Researcher: How does a nanobody grip a patch of beta strands where greasy side chains sit among both acids and bases? Our target is large ribosomal subunit protein bL33m from Neoptera.

The target sequence is: MFLTNVLLKKAKSKMIMVLMESVVSGHQCMKIRERLADKLEFIRFDPYIQQDSLYKERKKIRSIKSS

The starting nanobody is: QVQLVESGGGLVQAGGSLRLSCAASGRTSSIEVMGWFRQAPGKEREIVGAIRWDSGFTYYADSVRGRVTISRDYAQNTVYLQMNSLKPEDTAVYYCAASERPGEFPVGLPEFYDYWGQGTQVTVSS

Predicted complex (target, then binder):
């Protein structure tokens, strides 16, 4: 394994699948993000309460191939 | 085109309160989310909180949760940031930002905001 190749690919990170969870209802969904990116927080419609809610990242599910 | 102008910054003692305003003008009907960010010297710009324009849903960063409130004046196209129990670490330039992106919104990511104000300085003395 060449260290130079690892350094040249340093800016390209692998993708991971993460579990997102509503802070209100516990409704879960999955998102894909770059492994080295900051943890996700987003606003989306929460079907359990029928209104917008904040979703926070709860855990990493698996690593996946970067596309 | 949307223009954002912040006001209300200034010097305040620790434990004090301050209310920032962000007036939007231009094509304001396209705004889906408005947010407040701050940048302290030598640090990266970070989210303080945001509001979904239509629903009124509010988000607050953990570092300020319980101490800030975001509200809107629909008629004036203005968003307010009420800050209470201010600490010296709240010292920063505060920026108003707006996004036209509908649907799911990654609220803490500055690259998802289309318009930015010039900023207003808030200084909290000990």
């Amino acid at each position: 394994m060449f260290l130079t190749n690892v350094l040249l690919k340093k800016a390209k990170s692998k993708m991971i699948m993460v579990l997102m969870e509503s802070v209100v209802s516990g409704h879960q969904c999955m998102k894909i993000r770059e492994r080295l990116a900051d943890k996700l927080e987003f606003i989306r419609f929460d079907p359990y309460i029928q209104q917008d809610s904040l979703y926070k990242e709860r855990k990493k599910i698996r690593s996946i191939k970067s596309s | 085109q949307v223009q954002l102008v912040e006001s209300g910054g200034g010097l305040v003692q620790a434990g004090g309160s301050l209310r920032l305003s962000c007036a939007a003008s231009g094509r304001t009907s396209s705004i889906e989310v408005m947010g407040w960010f701050r940048q302290a010297p030598g640090k990266e710009r970070e989210i303080v909180g945001a509001i979904r324009w239509d629903s009124g849903f509010t988000y607050y960063a953990d570092s300020v949760r319980g101490r800030v409130t975001i509200s809107r004046d629909y008629a004036q196209n203005t968003v307010y940031l009420q800050m209470n129990s201010l600490k010296p670490e709240d010292t920063a330039v505060y920026y108003c930002a707006a996004s036209e992106r509908p649907g799911e919104f990654p609220v803490g990511l500055p690259e998802f905001y289309d318009y930015w104000g010039q900023g207003t300085q808030v200084t909290v003395s000990s």

Modeller: It has to cover nonpolar surface without leaving buried charges unpartnered. All structures and outcomes here are computed, not measured, with each effect drawn from comparing predicted interfaces. Numbering runs sequentially along each chain, not by an antibody scheme. Each mutant is built on and compared with the incumbent, the best design so far.

Researcher: What does E111S do in the binder's CDR3?

Modeller: The starting nanobody has no reliable placement on the target, so E111 has no assignable partners. The edit leaves predicted binding about the same. The placement remains uncertain, and the starting design stays the incumbent.

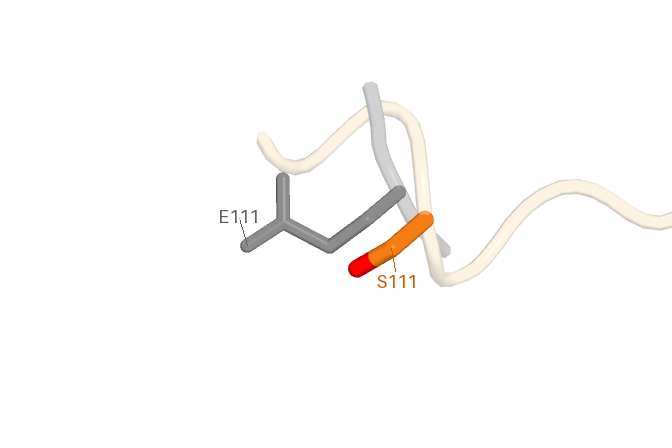
E111S is shown with the old side chain gray and the new one orange; target residues, otherwise blue, are too distant to appear. Throughout, dashed lines are the polar contacts of just the one model drawn; the description keeps to bonds found in a majority of the models.

Researcher: And G103F, in the same loop?

Modeller: G103 likewise has no definable contacts. This mutant is less likely to bind, by the model. With neither version docking convincingly, contacts cannot say why. Glycine stays.

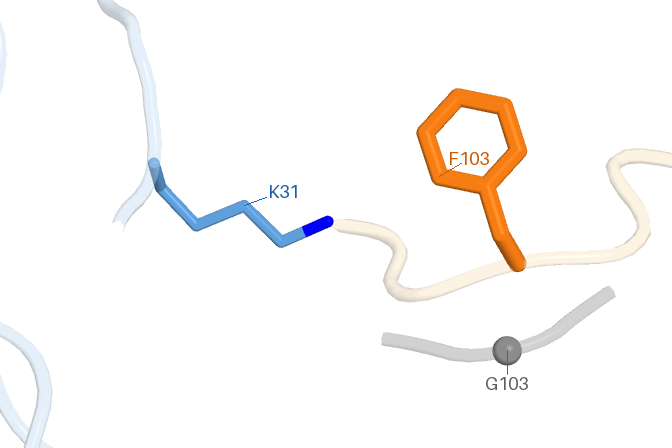
G103F appears near target K31, with the old binder laid onto the new pose.

Researcher: What about D54S/F105V, spanning CDR2 and CDR3?

Modeller: Neither old residue has contacts to trust. Together the edits are predicted to strengthen binding, and this mutant becomes the incumbent. A defined pose emerges, with binder V105 resting against target I43 and their backbones hydrogen bonded, as in paired strands. Binder S54 has no lasting partner. Valine's preference for extended backbones may contribute, but neither edit can take the credit alone.

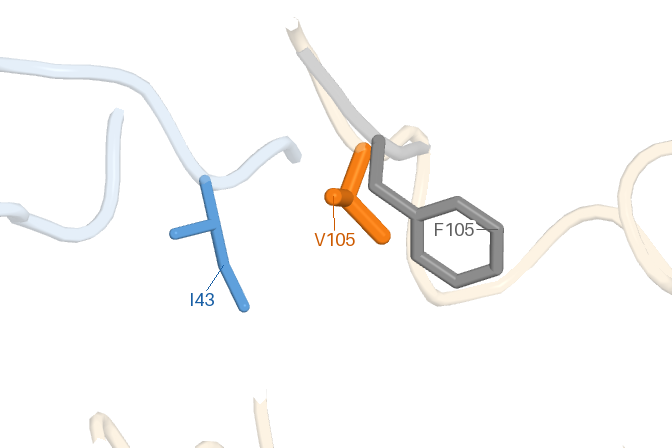
F105V is shown beside target I43.

Researcher: How does S55H/V107L fare?

Modeller: In CDR2, S55 hydrogen bonds to target D52. In CDR3, V107 lies against target E41 and I43 and shares a backbone hydrogen bond with that glutamate. The pair is expected to hurt badly and is dropped. The model can no longer place the binder reliably. Both replacements are larger, so crowding is plausible, though either could be responsible.

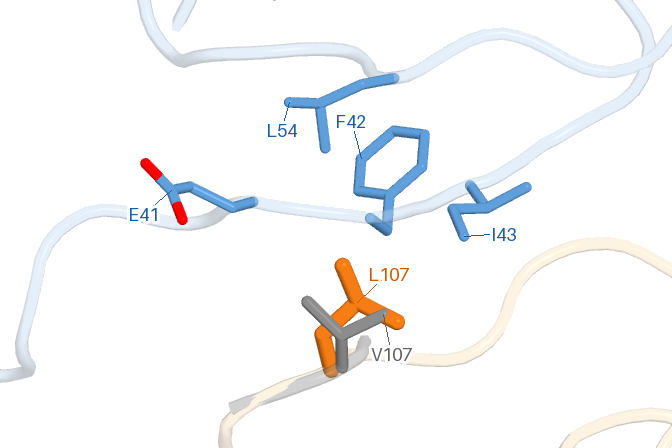
V107L is shown with target E41, F42, I43 and L54.

Researcher: What happens with S29D in CDR1?

Modeller: S29 makes no consistent contact with the target. The mutant is about as likely to bind, by the model. Aspartate finds no partner either, so its charge probably sits outside the interface. The incumbent keeps serine.

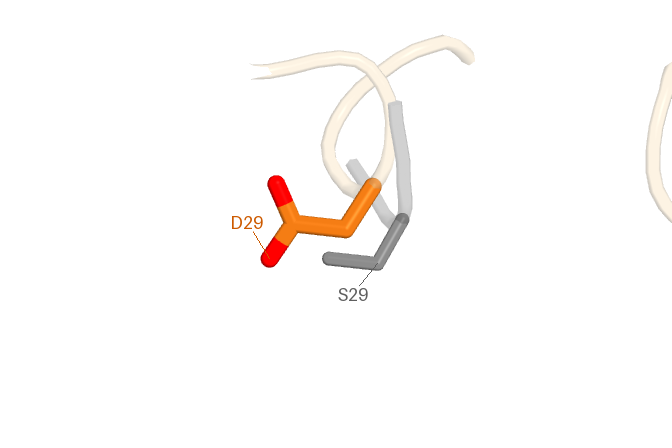
S29D is shown with no target residue near enough to draw.

Researcher: And P110L in CDR3?

Modeller: P110 also lacks a regular partner on the target. This edit is predicted to strengthen binding and joins the incumbent. Leucine makes no persistent contact, so the interface offers no direct explanation. Removing proline's backbone restriction might let the loop settle differently.

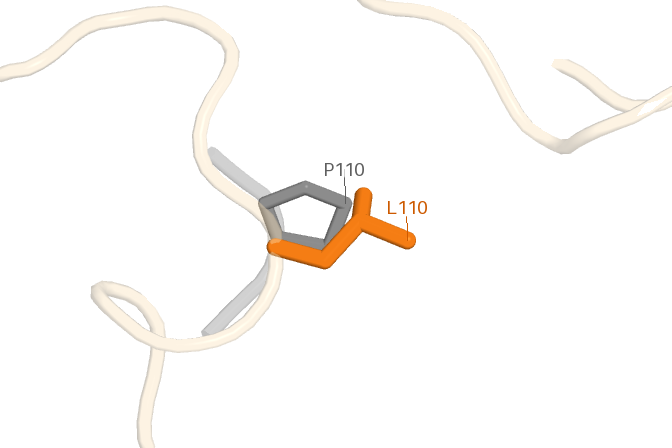
P110L is shown without target residues, none being close by.

Researcher: What does Y59K do in CDR2?

Modeller: Y59 hydrogen bonds to target E41 and leans on both that residue and target L54. The mutant is far less likely to bind, by the model, so tyrosine stays. No dependable pose survives. Lysine could in principle pair with the glutamate, but a flexible charged chain probably cannot replace a ring that offers both a packing surface and a well-placed hydroxyl.

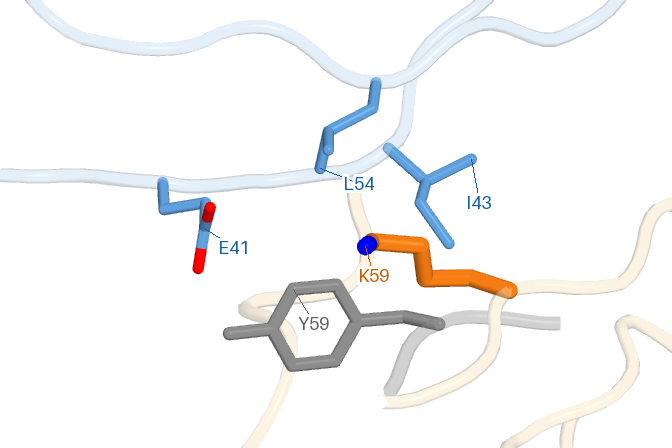
Y59K is shown with target E41, I43 and L54.

Researcher: How about E104F in CDR3?

Modeller: E104 forms salt bridges with target K31 and R44, and nestles against target F42 and R44. The edit is predicted to weaken binding and is set aside. The docking becomes uncertain. Phenylalanine cannot balance those basic side chains, which suggests that charge matters here despite the aromatic neighbour.

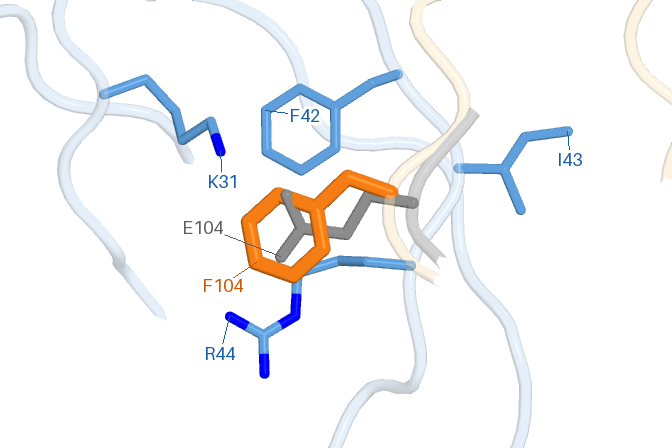
E104F is shown among target K31, F42, I43 and R44.

Researcher: And P106Y, further along that loop?

Modeller: P106 only grazes target E41 and F42. Tyrosine is expected to help, and the incumbent takes it on. Its ring lies against target F42, probably covering more nonpolar surface than proline can. The gain comes despite losses elsewhere: binder F57 leaves target L54, binder E104 loses its salt bridge to target R44, and binder V107 loses its backbone hydrogen bond to target E41.

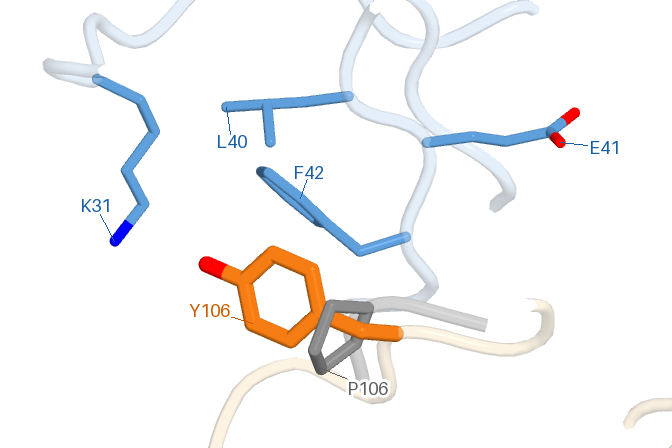
P106Y is shown with target K31, L40, E41 and F42.

Researcher: What comes of V33A in CDR1?

Modeller: V33 has no sustained contact with the target. By the model, this mutant is far more likely to bind, and it becomes the incumbent. Alanine does not engage the target either, but binder Y106 now reaches target L40 as well. The smaller side chain may give CDR3 room to seat itself, an indirect effect that the contacts suggest without establishing.

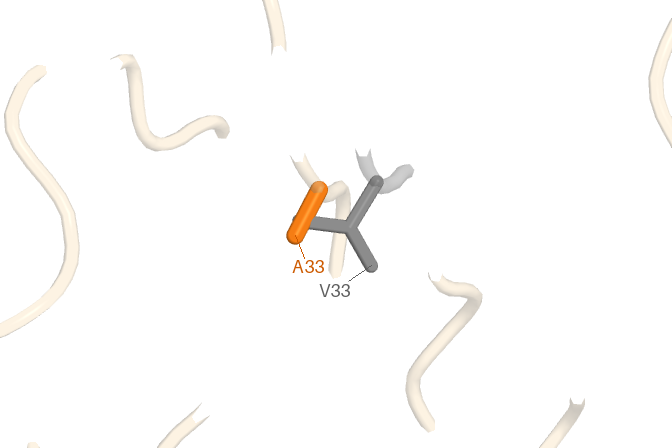
V33A is shown with no target residue within drawing distance.

Researcher: What about R52N in CDR2?

Modeller: Binder R52 makes a salt bridge with target D52. Predicted binding is essentially unchanged, and the incumbent retains arginine. Asparagine hydrogen bonds to the same aspartate, so a neutral polar partner seems able to stand in for the charged one.

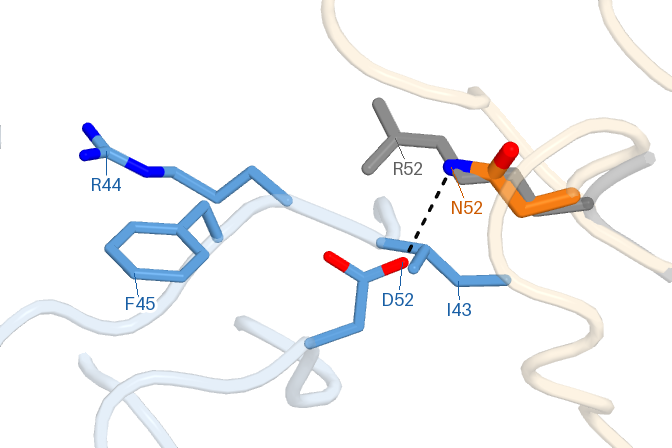
R52N is shown with target I43, R44, F45 and D52.

Researcher: How does Y106D compare?

Modeller: Binder Y106 covers target L40 and F42. The edit is predicted to weaken binding sharply, so tyrosine remains. Aspartate merely brushes target L40, E41 and F42, and renewed contact between binder F57 and target L54 does not compensate. A short acid probably suits this greasy patch poorly, especially beside a glutamate. Proline also makes little contact here, supporting the idea that a broad ring is useful.

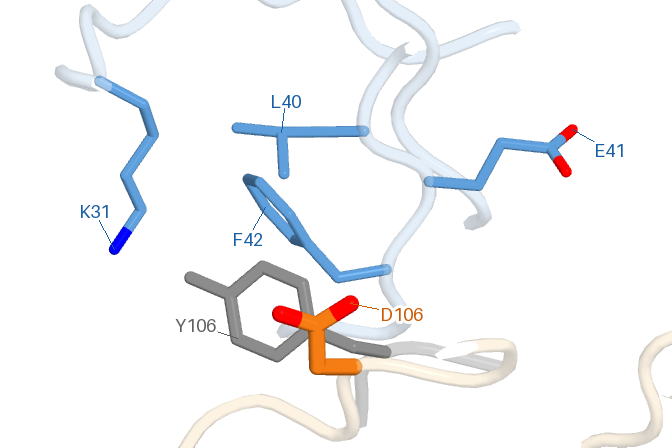
Y106D is shown with target K31, L40, E41 and F42.

Researcher: And its neighbour, with V105G?

Modeller: Binder V105 meets target I43 through both packing and a backbone hydrogen bond. Glycine is expected to hurt greatly and is not kept. The binder loses its well-defined position. Glycine has the backbone groups for that bond, so the likely trouble is lost side-chain packing and added flexibility. Bulk alone seems insufficient, since the designs with phenylalanine here also lack a clear pose, although they differ elsewhere too.

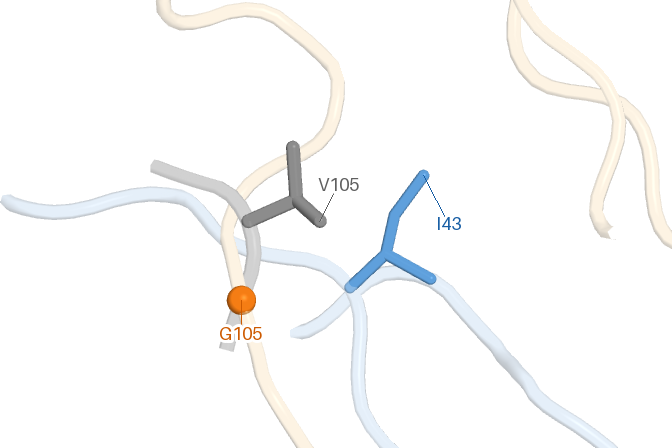
V105G is shown next to target I43.

Researcher: What does Y59R do?

Modeller: Binder Y59 still touches target E41 and L54 and hydrogen bonds to the former. This mutant is less likely to bind, by the model, and the incumbent stands. Arginine forms a salt bridge with target E41 and keeps contact with target L54, but comes close to the positive charge of target K56. Binder V107 also stops packing against target E41. Repulsion and lost packing may outweigh the new bridge, and neither basic replacement matches tyrosine.

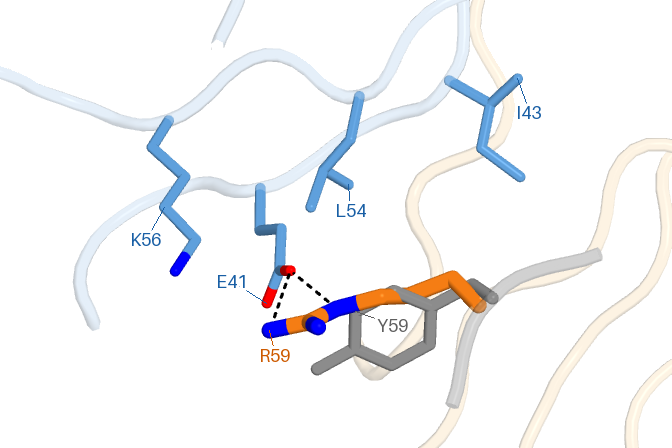
Y59R is shown with target E41, I43, L54 and K56.

Researcher: How about V107K in CDR3?

Modeller: In the current incumbent, V107 sits against target E41 and I43 and again has its backbone hydrogen bond to that glutamate. Lysine is predicted to weaken binding severely, so valine stays. The model finds no trustworthy arrangement for the complex. A compact, strand-favoring side chain probably matters more here than a charge opposite to the target's. That would also fit the leucine mutant, though its second edit clouds the comparison.

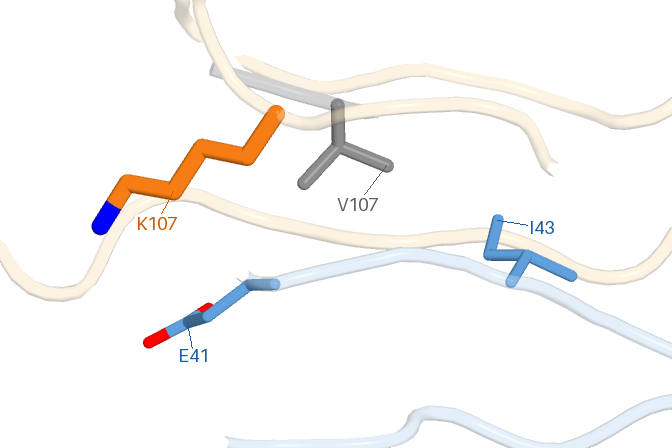
V107K is shown beside target E41 and I43.

Researcher: And S55W in CDR2?

Modeller: Binder S55 hydrogen bonds to target D52. Tryptophan is expected to hurt, and serine is retained. The large ring finds no stable contact, although binder R52 gains a hydrogen bond to the backbone of target I43. A small hydroxyl probably reaches the aspartate more easily than a bulky ring, which is also consistent with the double mutant carrying histidine here.

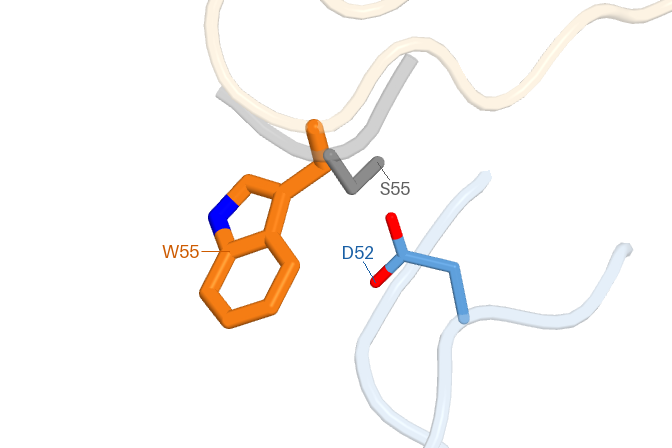
S55W is shown with target D52.

Researcher: Which design comes out best overall?

Modeller: The one carrying V33A/D54S/F105V/P106Y/P110L. By the model, it is far more likely to bind than the starting nanobody, and its interface is predicted with confidence.

Its sequence is: QVQLVESGGGLVQAGGSLRLSCAASGRTSSIEAMGWFRQAPGKEREIVGAIRWSSGFTYYADSVRGRVTISRDYAQNTVYLQMNSLKPEDTAVYYCAASERPGEVYVGLLEFYDYWGQGTQVTVSS

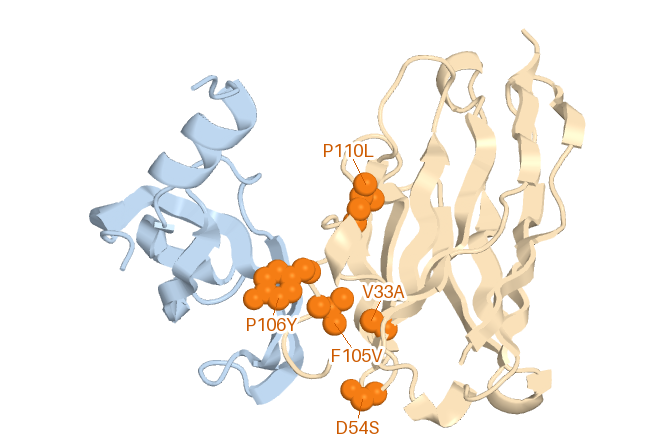
The whole final complex shows the target in pale blue and the binder in pale orange, with side chains that differ from the start as orange spheres.

Researcher: So what does this target want from a binder?

Modeller: The predictions favor a CDR3 that runs along the target's strand and pairs with the backbone of target E41 and I43. Compact, nonpolar valines suit binder positions 105 and 107. Between them, an aromatic ring at 106 covers target L40 and F42, while an acid at binder position 104 pairs with target K31.

In CDR2, they favor tyrosine at 59 against target E41 and L54. Target D52 is met by a small hydrogen bond donor at binder position 55 and by either arginine or asparagine at 52. Binder F57 lies over target I43, D52 and S53, though no mutant tests it. Away from direct contact, the model prefers alanine at binder position 33 and leucine at 110, perhaps for how they shape CDR3.

The predictions argue against glycine at binder position 105, aspartate at 106, and bulky rings at 55 or 104. They also disfavor basic residues at 59 or 107: near target E41, keeping close packing appears to be worth more than adding an opposite charge.